# Reading the interface of a nanobody against ketosteroid isomerase

The target is ketosteroid isomerase, an enzyme that moves a double bond within steroids. Its site for this nanobody combines two loops, rich in glycine, proline and nonpolar side chains, with neighboring helices.

Target sequence: MTREEMDELFERHCAAEAANDVDAIMDTLAEDVEHDAVGDPQGTLRDPAAIAQRYRDLFDAISEDKMETVHRYYGEDFFVDESHWYGRATGTFLGIPGGNRPIDFRILHVCEIRDDKISRENVWLDTAAIMQQLTAPA

Starting nanobody: QLQLVESGGGLVQAGGSLRLSCTASGSINGAGWFRQGPGKEREFVAYIWWRDGITYYADSVKGRFTISRDNAKNTLYLQMNSLKSEDTAVYYCAALRGNFWFSNVWGKGTRVTVSS

The two are predicted to dock like this:
């Protein structure tokens, strides 16, 4: 996969996330994808139904305004995207009721690729920054 | 099913101290205290991440309240010092289970009344 093709794949994935379109998100993922949200006590998910539910639960908790790529790095069969996410905590997020407060945080994606799909999505959020914002006075 | 059992609430005079406890029946990733005063919405008090022990406090309680955990007993504590009448509320234990993002289990609450 070329760098340009990796960009298109990730941009399609992110556009689906911004639209809260779980079916479109799952279309960018391999059938046997590993979905690893670091810090999640359930660890890596491999069941498509469980992965889809993780996304639905996320969309009940936060609403994206934008995500801006800071840097993207490419290997032969993977990429790393450093981004800054902006939006609101519209539900309970990381155990704290969000109260529709604006939040922003750094997010890192390490994505492995097989057969023109994401075969492993490893995501890291700046949970310290999120918790500081959610626990501050409204 | 994960269950949370709170204890330690009661009547206390302003300036006094009280210690709340919350015991979890299963594995948790983080836990905290929330409170609801008369005619108010439930508000954040304190939170602790179970693995690394990092804590967060509402500004209104910082310096007066201390959250802690005992991993061996699977128990969360809130030490409440220098109590004020505005601390009068039902205090709820909440624990993060299951999902990375958003699933709390809530206790039934324990009442704290601070008299002048």
């Amino acid at each position: 996969m070329t760098r340009e093709e990796m960009d298109e794949l990730f941009e399609r994935h992110c556009a689906a996330e911004a639209a809260n379109d779980v079916d479109a998100i799952m279309d960018t993922l391999a059938e046997d994808v590993e979905h690893d949200a670091v810090g999640d006590p359930q660890g890596t998910l491999r069941d498509p139904a469980a992965i889809a539910q993780r996304y639905r639960d996320l969309f009940d908790a936060i609403s994206e305004d934008k995500m801006e790529t800071v840097h993207r790095y490419y290997g032969e069969d993977f990429f790393v995207d450093e981004s800054h996410w902006y939006g609101r905590a519209t539900g309970t997020f990381l155990g704290i009721p969000g109260g529709n407060r604006p939040i922003d945080f750094r997010i890192l994606h390490v994505c492995e690729i097989r057969d023109d799909k994401i075969s492993r999505e490893n995501v890291w959020l700046d949970t310290a920054a999120i918790m500081q914002q959610l626990t501050a006075p409204a | 099913q994960l269950q949370l059992v709170e204890s330690g609430g009661g009547l206390v005079q302003a300036g006094g101290s009280l210690r709340l406890s919350c015991t979890a029946s299963g594995s948790i990733n983080g836990a905290g205290w929330f409170r609801q005063g008369p005619g108010k919405e439930r508000e954040f008090v304190a939170y602790i991440w179970w693995r690394d022990g990092i804590t967060y406090y509402a500004d209104s309680v910082k310096g007066r309240f201390t959250i802690s955990r005992d991993n061996a007993k699977n128990t969360l504590y809130l030490q409440m010092n220098s109590l004020k009448s505005e601390d009068t509320a039902v205090y709820y234990c909440a624990a993060l289970r299951g999902n990375f993002w958003f699933s709390n289990v809530w206790g039934k609450g324990t009442r704290v009344t601070v008299s002048s």

The loops include target G39 to Q42 and T92 to P97, while the helices supply D57, L58, A61, M131 and T135. Numbering runs sequentially along each chain, without an antibody scheme. Every structure and binding effect here is computed, not measured.

## 1. W49I/Y56W

What happens when the starting nanobody receives W49I/Y56W?

The calculation strongly disfavors the pair. Binder W49 originally rests against target L94, and binder Y56 against target M131, but the mutant cannot be placed reliably. Shrinking one aromatic side chain while enlarging the other may spoil the fit, though neither swap can be blamed alone.

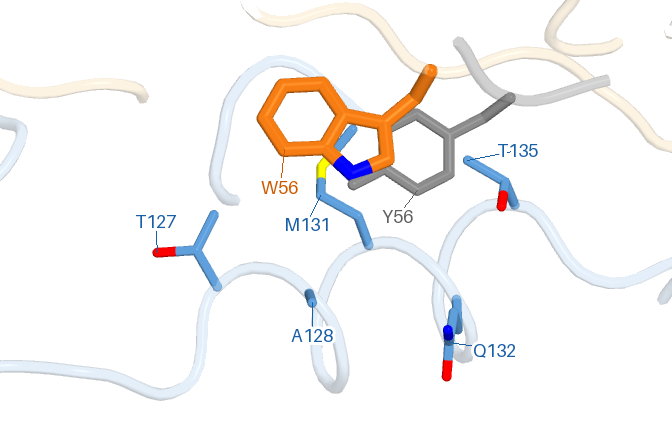
Y56W near target M131 and T135, with the old side chain gray, the new one orange and target residues blue. Here and below, any dashes link polar atoms that lie close in one sampled model; the discussion ignores those that don't recur across predictions.

## 2. N29V

How does N29V compare with the starting design?

It is computed to be unfavorable. Binder N29 lies against target P41, whereas valine leaves the binding arrangement uncertain. Its short side chain, branched next to the backbone, may suit this spot poorly.

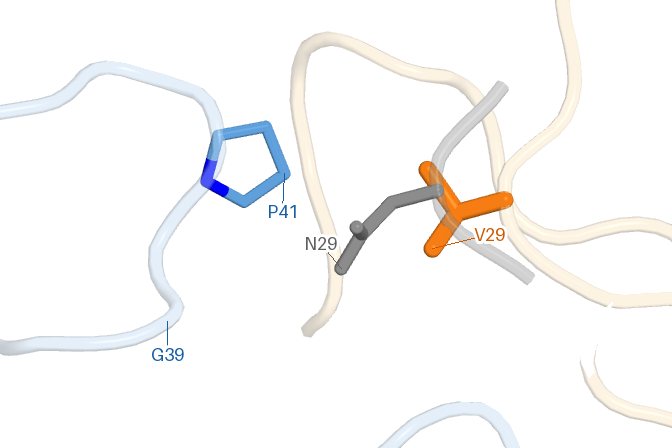
N29V beside target G39 and P41.

## 3. N29Y/S103D

What does N29Y/S103D do to the starting design?

This mutant is favored and becomes the best design so far. Binder Y29 keeps the contact with target P41, plausibly offering the proline ring a broader surface. Binder position 103 has no lasting contact as either serine or aspartate, and binder F34 loses target I96. The credit cannot be divided between the swaps.

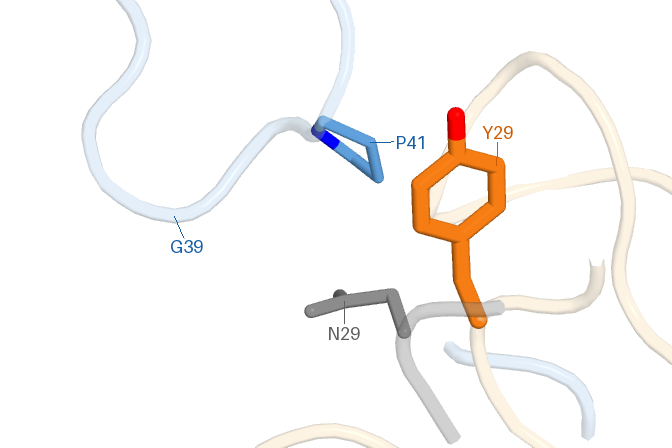
N29Y beside target G39 and P41.

## 4. Y29M/N99H

With N29Y/S103D in place, how does Y29M/N99H fare?

It is strongly disfavored. Beforehand, binder Y29 meets target P41, while binder N99 touches target Q42 and hydrogen-bonds to D57. Afterward, no dependable complex emerges. Histidine may fit that polar setting badly, but methionine could also be responsible.

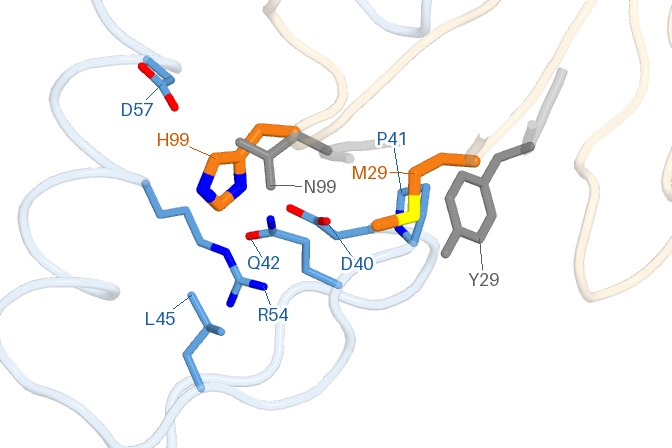
Y29M/N99H with target P41, Q42, R54 and D57.

## 5. Y47I/F100Y

Does Y47I/F100Y help or hurt the best design so far?

The pair is computed to be very unfavorable. Binder Y47 had covered target G95 and I96, and binder F100 had nestled among target G39, D40, P41 and L94. The mutant's placement is unresolved, so either the lost ring at 47 or the added hydroxyl at 100 might be the cause.

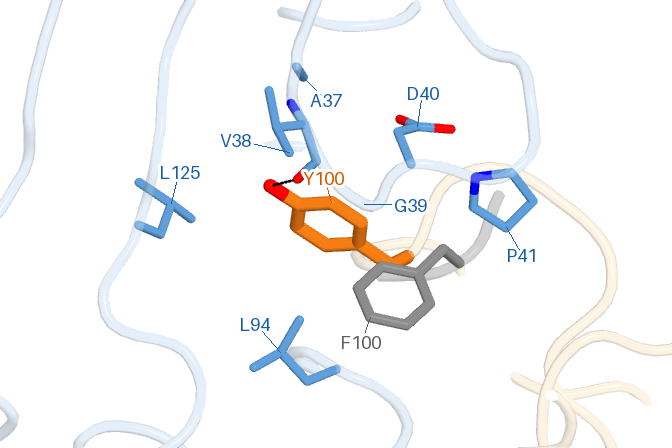
F100Y among target G39, D40, P41 and L94.

## 6. Y56T

What is the effect of Y56T on its own?

The swap is strongly disfavored by the calculation. Binder Y56 leans on target M131 and T135, and with threonine the model finds no trustworthy orientation. Threonine keeps a hydroxyl but probably lacks the reach and flat surface to cover this helix.

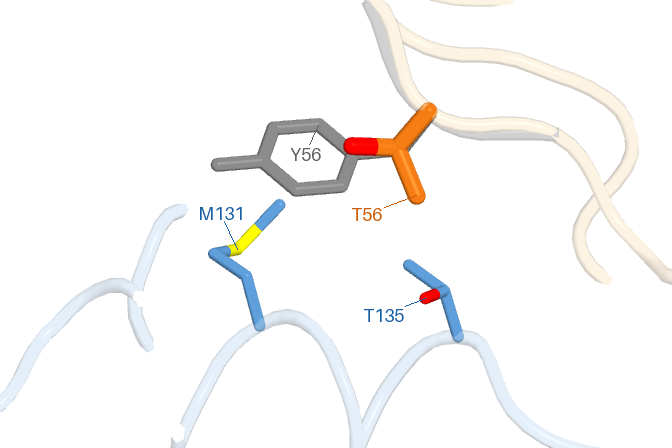
Y56T laid onto the earlier design's pose, beside target M131 and T135.

## 7. N99K

How does the calculation treat N99K?

It disfavors the swap. Binder N99 contacts target Q42 and hydrogen-bonds to D57; lysine merely grazes target P41 and Q42, forming no salt bridge to D57. Binder W101 gains a hydrogen bond to the target G39 backbone, but binder Y47 and F100 lose some loop contacts. The losses appear to outweigh the gain.

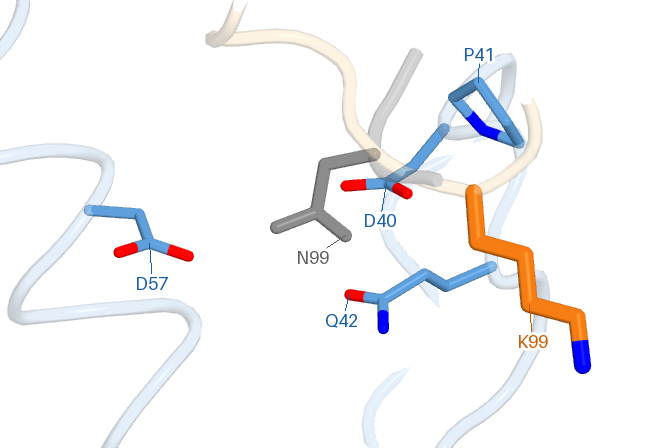
N99K with target P41, Q42 and D57.

## 8. Y56P

What follows from Y56P?

The result is highly unfavorable in the calculation. Tyrosine at binder position 56 spans target M131 and T135, while the proline mutant has no reliable placement. As with threonine, losing the ring is a likely cause, and proline may also distort the backbone.

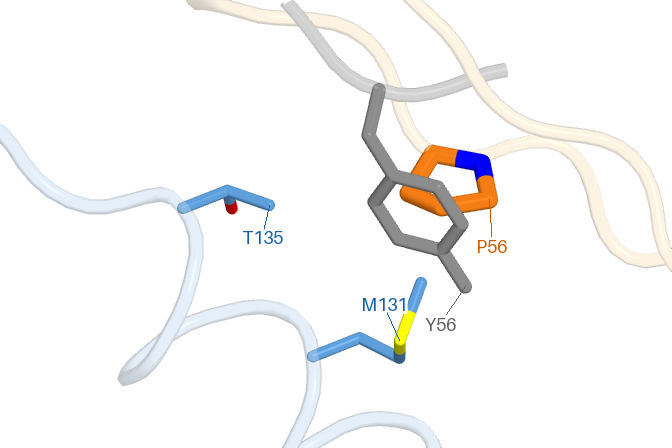
Y56P beside target M131 and T135.

## 9. G98E/F102Y

How does G98E/F102Y compare with the design carrying N29Y/S103D?

It is computed to be favorable, and both swaps carry forward. Binder F102 had touched only target D57, whereas Y102 also reaches L58, A61 and F93. Binder E98, like the glycine, just brushes target P41. Binder Y29 gains a hydrogen bond to the target G39 backbone as binder N99 loses its bond to target D57. The wider packing at 102 may help, but its effect is not isolated.

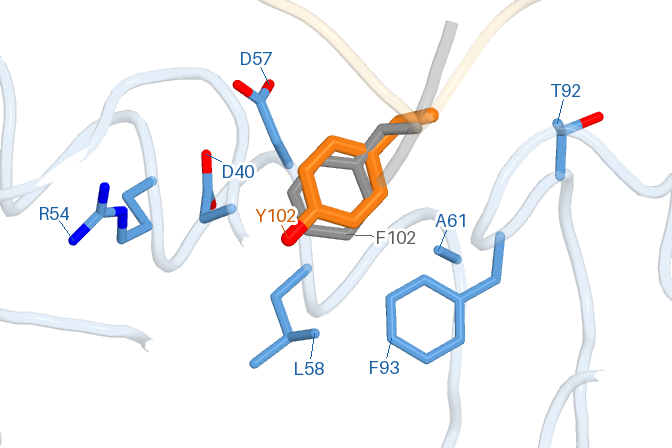
F102Y among target D57, L58, A61 and F93.

## 10. Y29M/Y47V

What does Y29M/Y47V do to this updated design?

The calculation disfavors it heavily. The swaps remove the tyrosines facing target G39 and P41 on one loop and G95 and I96 on the other, and no convincing complex remains. Each position has already featured in a disfavored pair, so their separate effects stay unknown.

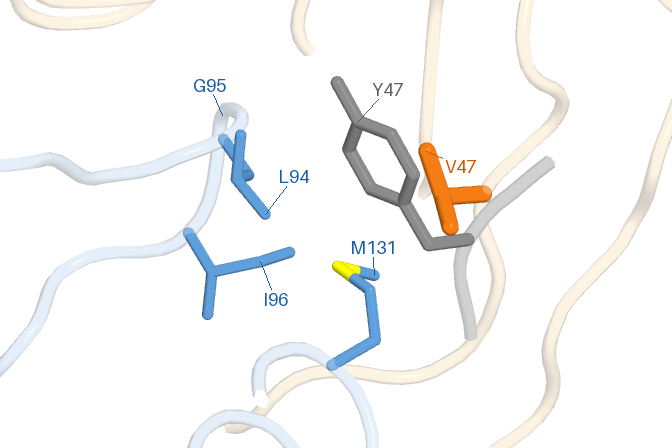
Y47V near target L94, G95, I96 and M131.

## 11. L96Y/N104Y

What comes of introducing tyrosines with L96Y/N104Y?

This mutant is strongly disfavored. Binder L96 and N104 both sit against target G95, with N104 hydrogen-bonding to its backbone. Glycine allows a close approach that bulky rings may obstruct, although the mutant's geometry is too uncertain to confirm this.

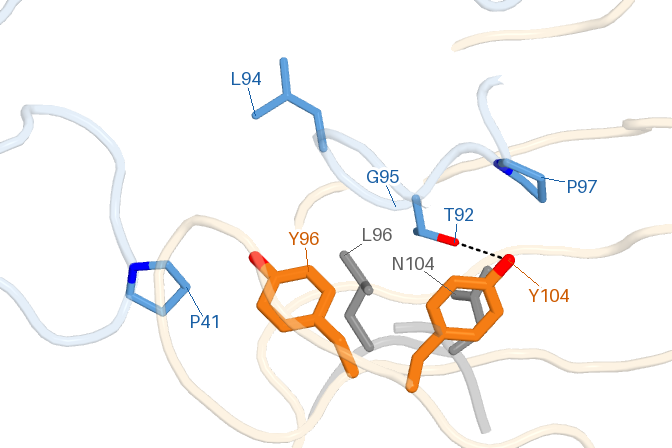
L96Y/N104Y around target L94, G95 and P97.

## 12. G30A

What does adding a methyl group through G30A do?

The swap is favored and joins the best design so far. Binder position 30 makes no persistent target contact before or after, but binder Y102 gains a backbone-to-backbone hydrogen bond with target G95. Alanine may act indirectly by limiting the flexibility of its loop.

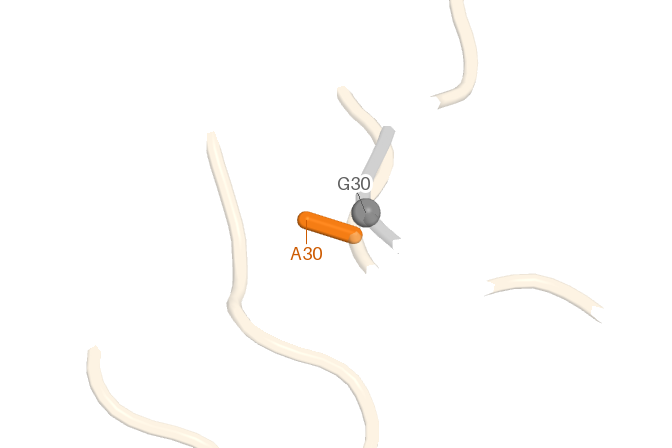
G30A, with no target residue close enough to draw.

## 13. Y102A

How does the design respond to Y102A?

The calculation is roughly indifferent, so tyrosine stays. Binder Y102 contacts target D57, L58, A61 and F93 and bonds to G95, whereas alanine only skims target T92. The nanobody shifts, losing some other contacts while its Y47 gains a hydrogen bond to the target L94 backbone. That rearrangement may compensate for the missing ring.

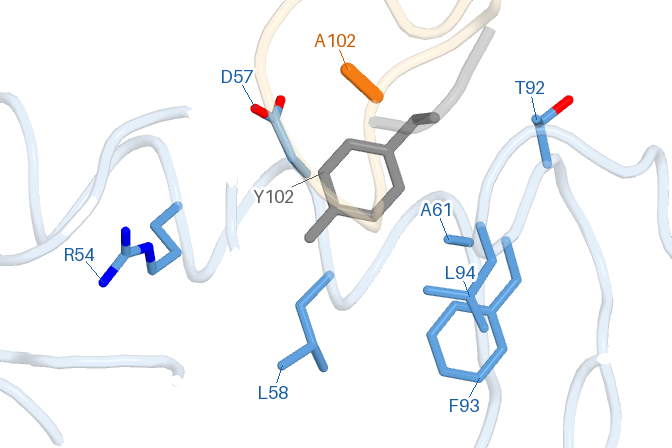
Y102A with target D57, L58, A61, T92 and F93.

## 14. Y29L

Where does Y29L leave the design?

It is computed to be favorable and is kept. Binder L29 retains the contact with target P41 but gives up the hydrogen bond to target G39, while the binder N99 backbone gains one to target Q42. Since valine was disfavored in the starting design, shape and reach probably matter more than nonpolar character alone.

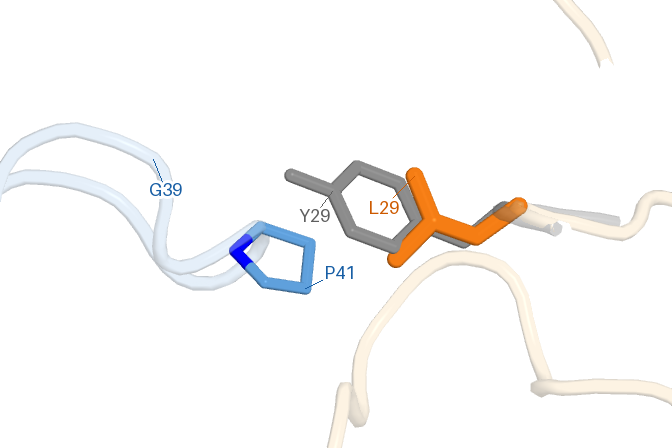
Y29L beside target G39 and P41.

## 15. A30P

What results from A30P?

It is strongly disfavored by the calculation. Neither residue holds a target contact, yet binder L29 loses target P41 and binder L96 loses target L94 and G95, despite new contacts for binder Y47 and W101. Proline may force a loop shape that alanine does not.

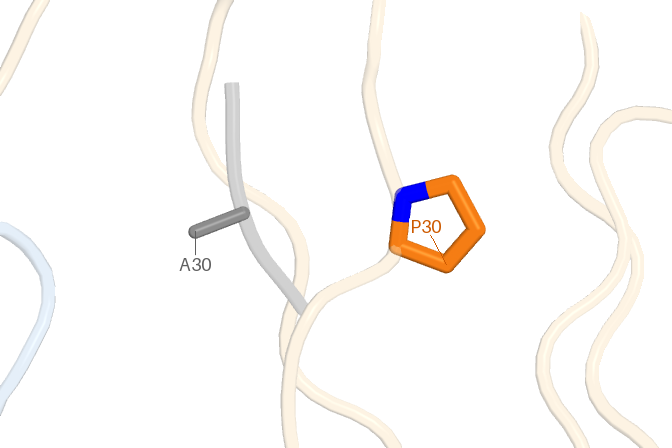
A30P, with the old binder laid onto the new pose and no target residue close enough to draw.

## What this target wants

The overall best is mutant 14, which carries N29L/G30A/G98E/F102Y/S103D. The calculation strongly favors it over the start and models its interface confidently.

Final sequence: QLQLVESGGGLVQAGGSLRLSCTASGSILAAGWFRQGPGKEREFVAYIWWRDGITYYADSVKGRFTISRDNAKNTLYLQMNSLKSEDTAVYYCAALRENFWYDNVWGKGTRVTVSS

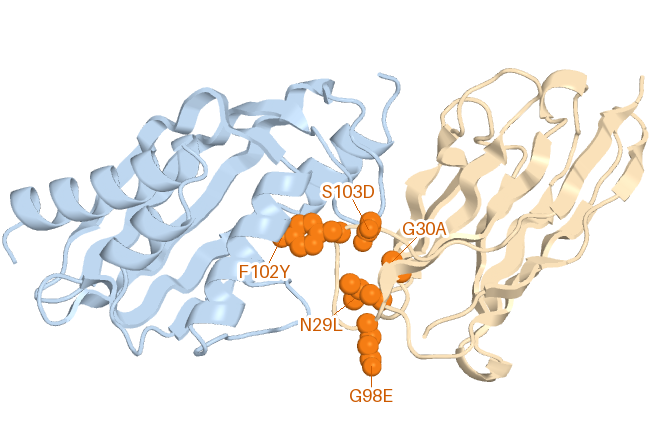
The whole final complex, with the target pale blue, the binder pale orange and side chains that differ from the start as orange spheres.

The predictions favor aromatic and nonpolar packing supported by hydrogen bonds to the target's backbone. Binder W101, never swapped, bridges both target loops and bonds to target L94. Binder F44, Y47, W49 and Y56 cover target L94, I96, M131 and T135, with the clearest evidence for keeping tyrosine at 56. Binder L96 and N104 fit closely around target G95, and binder F100 meets target D57.

Elsewhere on the binder, the predictions favor leucine at 29 against target P41, alanine at 30, and asparagine over lysine at 99. Position 102 accepts tyrosine or alanine. They argue against valine at 29, proline at 30 or 56, and threonine at 56. Shrinking 47 or 49 and enlarging 96 or 104 also look risky, though that evidence comes only from paired swaps.